User: How can a helical minibinder grip a sheet where aromatic rings, small polar side chains and backbone groups lie side by side? The target is a DUF35 domain-containing protein from Sulfolobaceae.

Target sequence: MKLEEIYAKYDEIIRKDSSLPYVKCEDCNYTFFYARHFCPKCGSRNIEVLKSSGIGKVFSWTKIYRKGETWIYGIVELEEGFKVYCNFTEDVKIGDKVKVKVIRTDKYYSILASQI

Starting binder: DIYFEFEERGPEIFFEIIIQLAREQGPEIAQYALEHVDEFRQQGEFSEESIREFIRELQEIIDAN

Backbone model:
Amino acid sequence: MKLEEIYAKYDEIIRKDSSLPYVKCEDCNYTFFYARHFCPKCGSRNIEVLKSSGIGKVFSWTKIYRKGETWIYGIVELEEGFKVYCNFTEDVKIGDKVKVKVIRTDKYYSILASQI
Amino acid sequence: DIYFEFEERGPEIFFEIIIQLAREQGPEIAQYALEHVDEFRQQGEFSEESIREFIRELQEIIDAN
Repeated sequence: MKLEEIYAKYDEIIRKDSSLPYVKCEDCNYTFFYARHFCPKCGSRNIEVLKSSGIGKVFSWTKIYRKGETWIYGIVELEEGFKVYCNFTEDVKIGDKVKVKVIRTDKYYSILASQI
Repeated sequence: DIYFEFEERGPEIFFEIIIQLAREQGPEIAQYALEHVDEFRQQGEFSEESIREFIRELQEIIDAN
């Protein structure tokens, strides 16, 4: 599977379901989000694009103060075993359970996590 | 092709936020970012200078701890 094909499948999942896509290596079961056309752990090209449940835990967070705005950003660890950088819609603590959604903008995907 | 990227705030601020996160929470955050810098390079409109500076700052955080 070419990298271009992986991102096409990512876009399909996001447009259809507003869900977080990811890649799973079928040889070693490693999961990852920041895609390559091969598994970064074992080098296998036997990879599959899947839809995450979106369920995870806050791994880290920080607050950004910019132009009179405050926003919350950090890392979620998904139940499937991979991490993503994302926005939080509300104040969070490390270890809080969250649901992740992805919204497509004109140029970029926006990854959002909310407490559940 | 559409890429995962830091949303409307732009790619230049993405590196600033990751550095802030790593400085607050330690070298594990910096190490994670370094492991994925090539993927970030592929997805964003980052200059090579900004990527080199990002790598340098991440390494500084790791070396200080």

Advisor: It must cover nonpolar surface while giving buried polar groups hydrogen-bond partners. All structures and outcomes here are computed, with no experimental check. Each design mutates the template, meaning the best binder so far, initially your starting sequence.

User: What does p.Leu21Met do in helix 2?

Advisor: The predicted effect is neutral. Like leucine, methionine covers target Ser60, Trp61, Thr62, Gly74 and Ile75. It also reaches target Tyr85, but some contacts elsewhere disappear. The template stays.

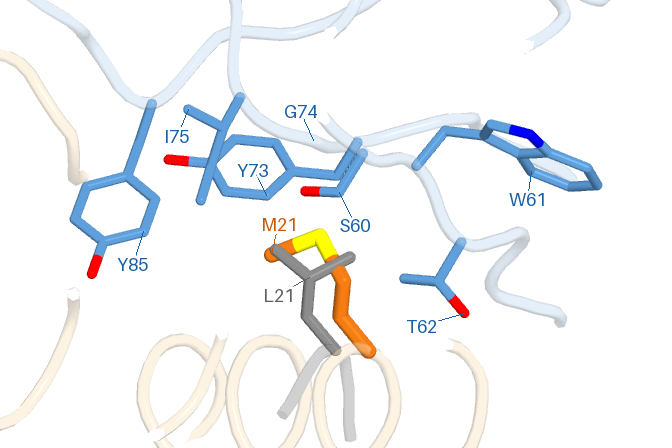
Mutation p.Leu21Met, with the old side chain gray, the new one orange, and target residues including Trp61 and Tyr85 blue. Each close-up shows one of several predicted models, with close polar atoms joined by dashes; some don't hold up in repeat predictions, and the text doesn't count them.

User: And p.Tyr3Glu in helix 1?

Advisor: It is inferior by the score. Tyrosine only grazes target Lys107, Tyr108 and Tyr109, and glutamate still brushes Lys107 and Tyr109. Such faint contacts leave the decline unexplained.

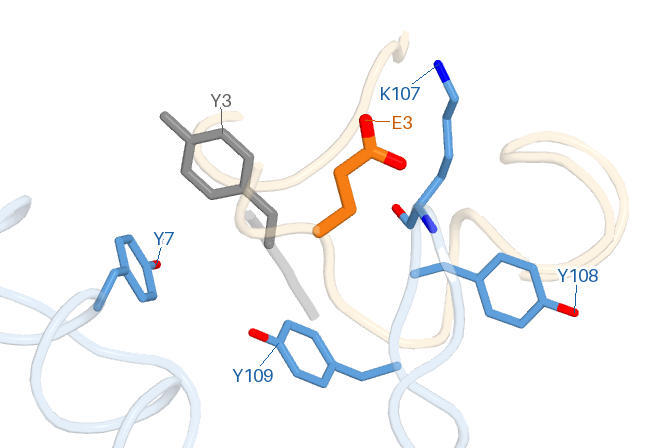
Mutation p.Tyr3Glu beside target Lys107, Tyr108 and Tyr109.

User: What about p.Glu16Gln with p.Leu21Met, both in helix 2?

Advisor: Predicted binding is about unchanged. Uncharged glutamine loses the salt bridge to target Arg66, while methionine again adds target Tyr85. That bridge appears dispensable.

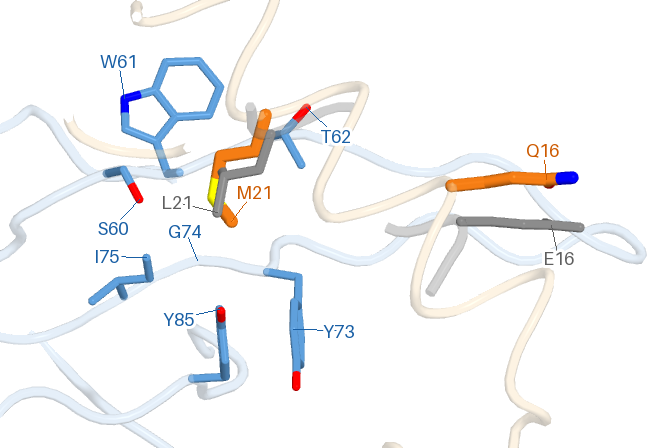
Mutations p.Glu16Gln and p.Leu21Met, with target Trp61, Ile75 and Tyr85.

User: How does p.Arg9Lys fare in helix 1?

Advisor: It ties with the template by the score. Either long, positively charged side chain lies against target Trp71.

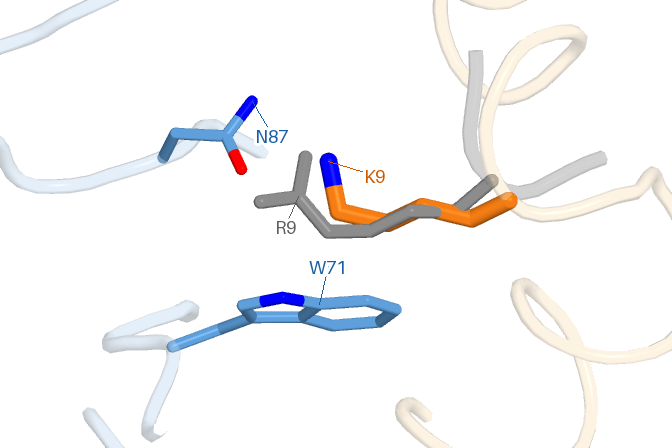
Mutation p.Arg9Lys near target Trp71 and Asn87.

User: Suppose p.Glu7Arg in helix 1 accompanies p.Leu21Val?

Advisor: The design is far less likely to bind, by the model, and has no reliable placement. Binder Glu7 only skims target Asn87 and Tyr108, whereas Leu21 sits on the sheet. Valine may be too short to replace it, though this pair cannot separate the causes.

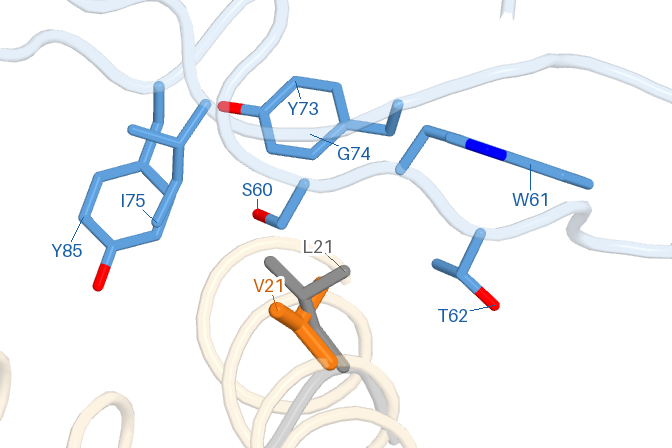
Mutation p.Leu21Val, overlaid on the earlier design's pose, with target Ser60, Thr62 and Ile75.

User: And p.Leu21Phe with p.Phe40Glu in helix 3?

Advisor: The predicted effect is negative. Binder Phe21 keeps leucine's partners, but Glu40 gives up packing against target Tyr34 and Tyr85, merely brushing the former. Trading a ring for a charge is a plausible cost, although neither mutation is isolated.

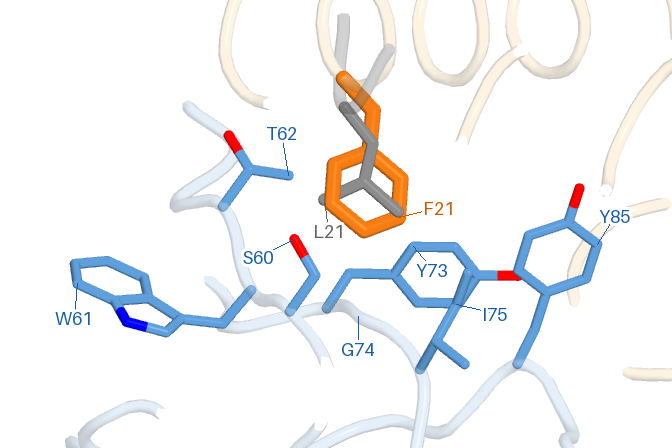
Mutation p.Leu21Phe against target Trp61, Gly74 and Ile75.

User: What follows from p.Ala33Gln in helix 3?

Advisor: It is computed to be strongly unfavorable. Alanine lightly touches target Tyr85, and with glutamine the binder's position becomes uncertain. There may be room only for a small side chain.

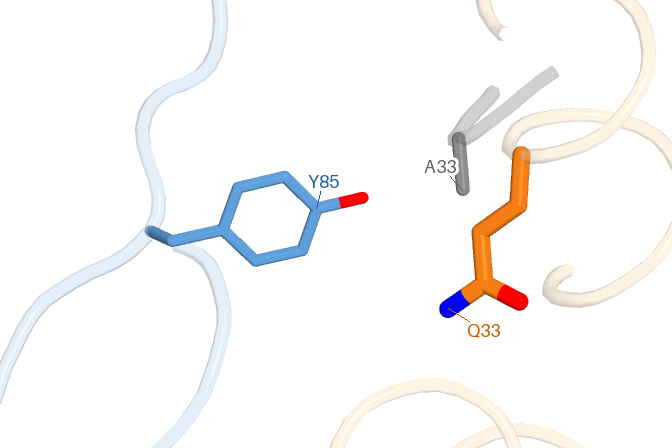
Mutation p.Ala33Gln beside target Tyr85.

User: What does p.Glu7Arg do alone?

Advisor: The prediction hardly moves. Glutamate's glancing contacts give way to an arginine with no consistent partner. This implicates valine in the earlier pairing.

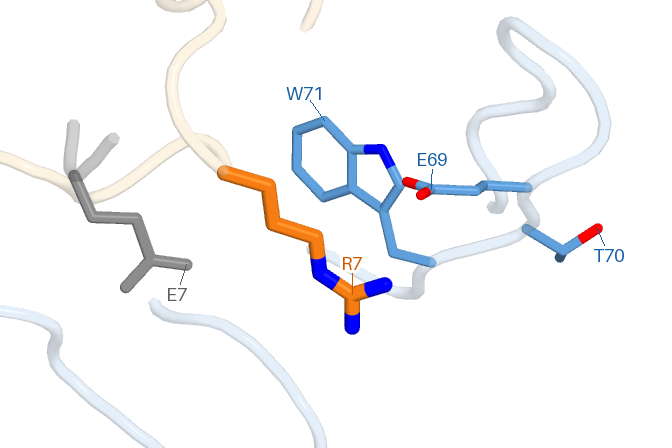
Mutation p.Glu7Arg, with the old binder overlaid on the new pose, near target Glu69, Thr70 and Trp71.

User: And p.Gln20Ser in helix 2?

Advisor: This design is predicted to bind far more weakly. Glutamine hydrogen-bonds to target Thr62 and the backbone of Lys63, while serine yields no dependable complex. It probably cannot span that distance.

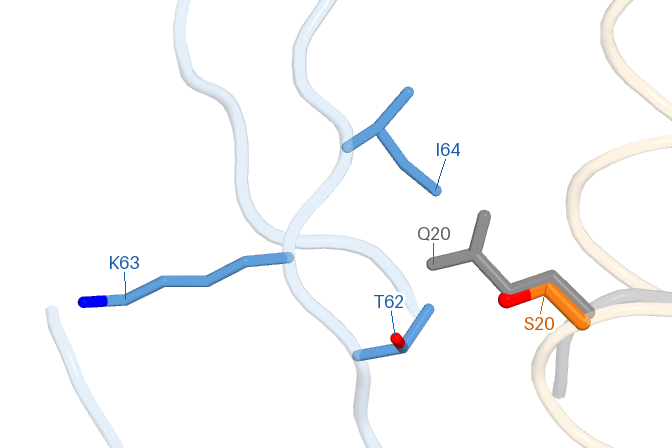
Mutation p.Gln20Ser facing target Thr62, Lys63 and Ile64.

User: How about p.Phe6Glu in helix 1 with p.Tyr32Phe in helix 3?

Advisor: Together they are computed to be neutral. Binder Glu6 hydrogen-bonds to target Tyr73, which the old ring only grazes. Lacking a hydroxyl, Phe32 loses the bond to the target's Lys83 backbone. It still rests on target Lys83 and Tyr85, and exchanges Tyr34 for Ile75.

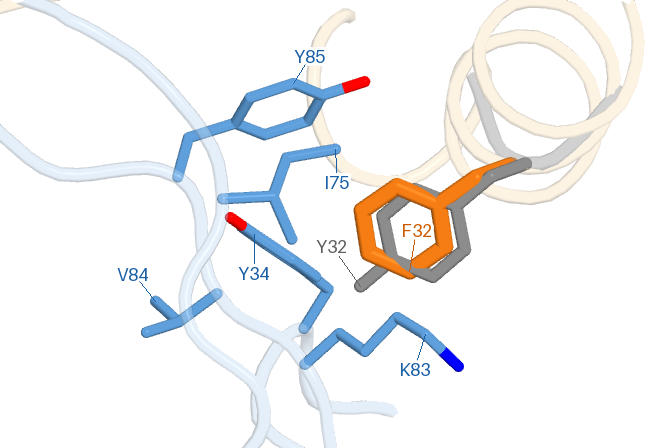
Mutation p.Tyr32Phe among target Ile75, Lys83 and Tyr85.

User: And p.Phe6Ser with p.Gln42Val in helix 3?

Advisor: The pair is far inferior by the score, with no trustworthy bound arrangement. In the template, Phe6 skims target Tyr73 and Tyr108, and Gln42 skims target Leu3 and Ala35. These contacts do not explain so large a loss.

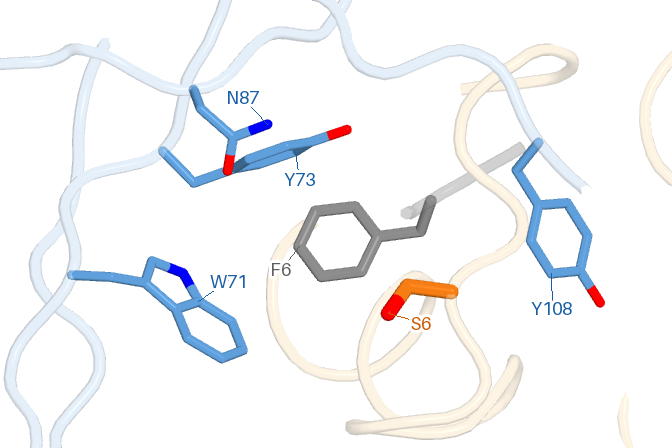
Mutation p.Phe6Ser, overlaid on the earlier design's pose, with target Trp71, Tyr73 and Tyr108.

User: What if p.Gln25His in helix 2 joins p.Tyr32Phe?

Advisor: Binding is about equally likely, by the model. Histidine preserves glutamine's contact with target Ser60 and its hydrogen bond to the Trp61 backbone. Binder Phe32 again loses its hydrogen bond and gains target Ile75.

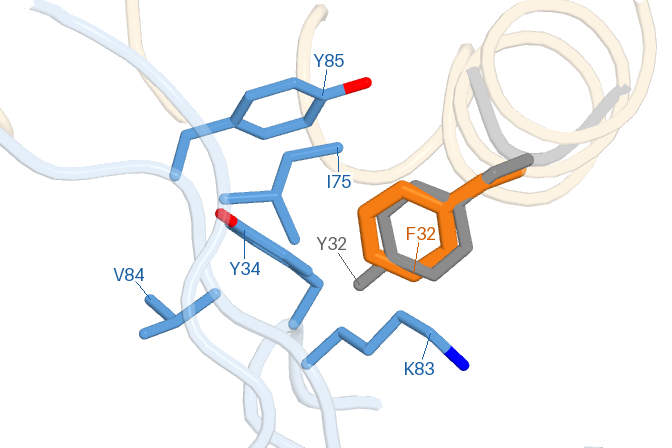
Mutation p.Tyr32Phe with target Tyr34, Ile75 and Lys83.

User: What does p.His36Asn do in helix 3?

Advisor: The predicted effect is positive, and this design becomes the template. Asparagine keeps histidine's packing against target Tyr34 and adds a hydrogen bond to target Arg36. That arginine also bonds to the backbone of binder Glu35, while losing its salt bridge to binder Asp38. The compact amide may suit this polar edge better.

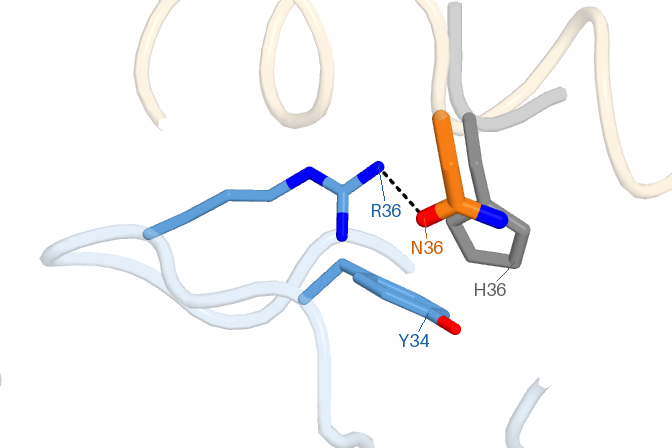
Mutation p.His36Asn beside target Tyr34 and Arg36.

User: On that template, what about p.Leu21Met with p.Tyr32Phe?

Advisor: The design is predicted to bind more tightly, so both mutations carry forward. Met21 has the same partners as this template's leucine, including target Tyr85. Phe32 gives up the backbone bond to target Lys83 and gains Ile75, while binder Ile29 picks up target Phe59 and Ser60. Better nonpolar packing may be responsible. Earlier designs containing either mutation are neutral, so the gain may need their combination or binder Asn36.

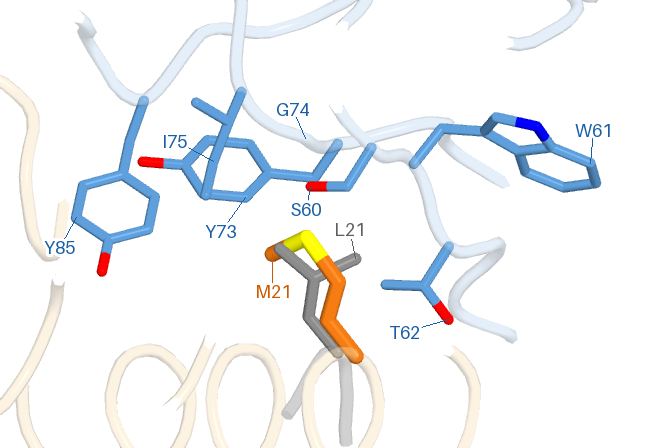
Mutation p.Leu21Met against target Ser60, Ile75 and Tyr85.

User: And p.Gln25His with p.Glu45Ile in a loop?

Advisor: This pair is superior by the score and enters the template. His25 retains the bond to the target's Trp61 backbone, and its ring meets target Trp61 and Ile94 in place of Ser60. Neither residue at binder position 45 steadily touches the target. Histidine offers the visible explanation, but isoleucine may contribute indirectly.

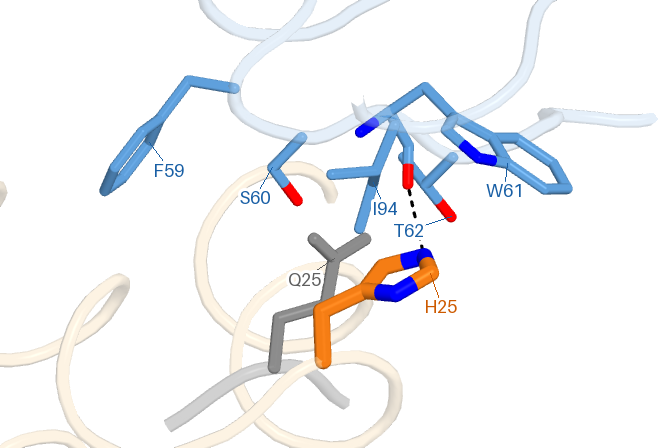
Mutation p.Gln25His near target Ser60, Trp61 and Ile94.

User: How do p.Gln20Thr and p.Met21Val fare together?

Advisor: They are computed to be highly unfavorable, leaving the binder without a credible placement. Two short, branched side chains probably cannot reproduce glutamine's hydrogen bonds and methionine's reach across the sheet.

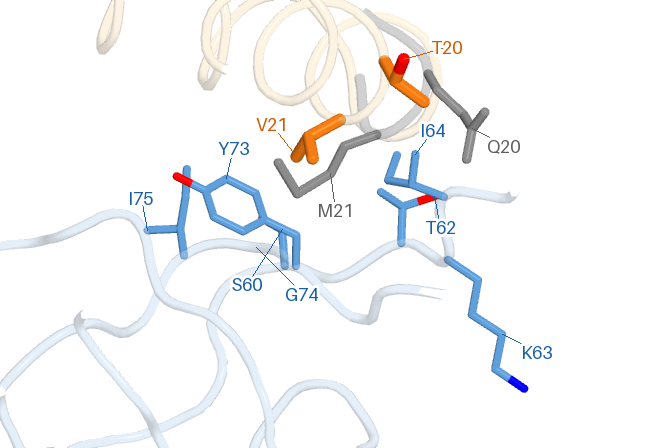
Mutations p.Gln20Thr and p.Met21Val with target Thr62, Lys63 and Ile75.

User: What about p.Gln20Arg with p.Asn36Leu?

Advisor: Predicted binding is much weaker. Arginine lies against target Thr62 but loses glutamine's hydrogen bonds. Leucine keeps the contact with target Tyr34, asparagine's only steady partner in this template. That points toward binder position 20 without isolating it.

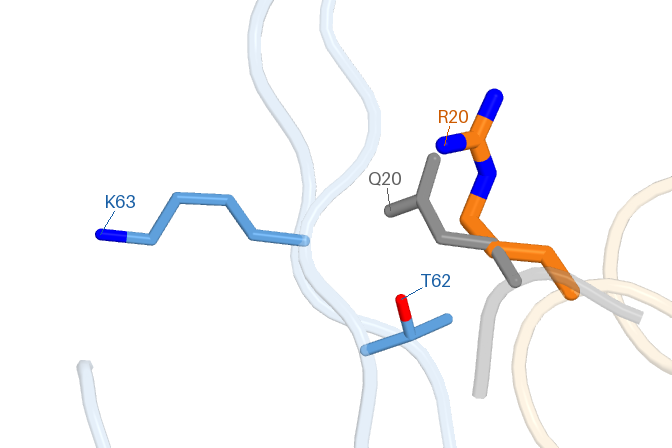
Mutation p.Gln20Arg facing target Thr62 and Lys63.

User: And p.Phe32Trp?

Advisor: The predicted effect is strongly negative. Tryptophan retains target Ile75, Lys83 and Tyr85 and adds Tyr34 and Val84, so the contacts alone give no explanation. Its bulk may strain the fit.

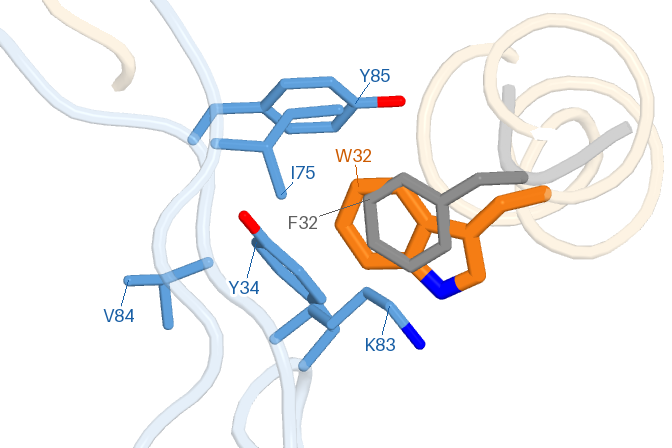
Mutation p.Phe32Trp among target Tyr34, Val84 and Tyr85.

User: Which design is best overall?

Advisor: The one carrying p.Leu21Met, p.Gln25His, p.Tyr32Phe, p.His36Asn and p.Glu45Ile. It is far superior to the start by the score, and its interface is confidently predicted.

Its sequence: DIYFEFEERGPEIFFEIIIQMAREHGPEIAQFALENVDEFRQQGIFSEESIREFIRELQEIIDAN

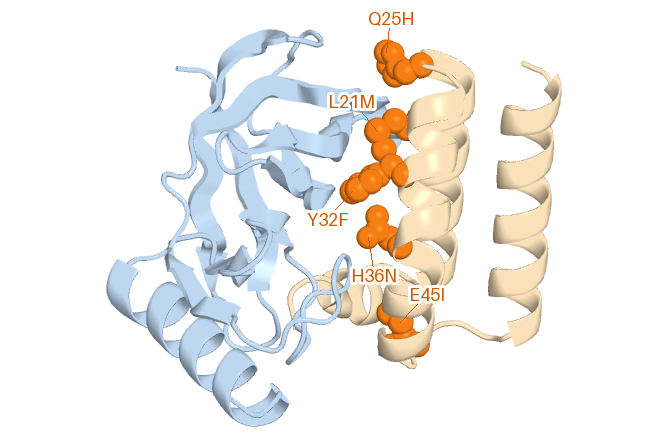
The final complex, with the target pale blue, the binder pale orange and the mutated side chains as orange spheres.

User: What does this target want from a binder?

Advisor: The predictions favor a helix that combines hydrogen bonding with nonpolar packing along the sheet. Binder Gln20 reaches target Thr62 and the Lys63 backbone, and His25 both bonds to and covers target Trp61. Between them, position 21 suits methionine or leucine over target Gly74 and Ile75. Binder Ile17 and Ile18 add packing, though no mutation probes them.

In helix 3, the predictions favor a single aromatic ring at 32 against target Lys83 and Tyr85, alanine at 33, and asparagine at 36 beside target Tyr34. Keeping binder Tyr3, and probably Phe40, is also preferred. They argue against serine at 20, tryptophan at 32 and glutamine at 33 and, on evidence from paired mutations, against valine at 21 and threonine or arginine at 20.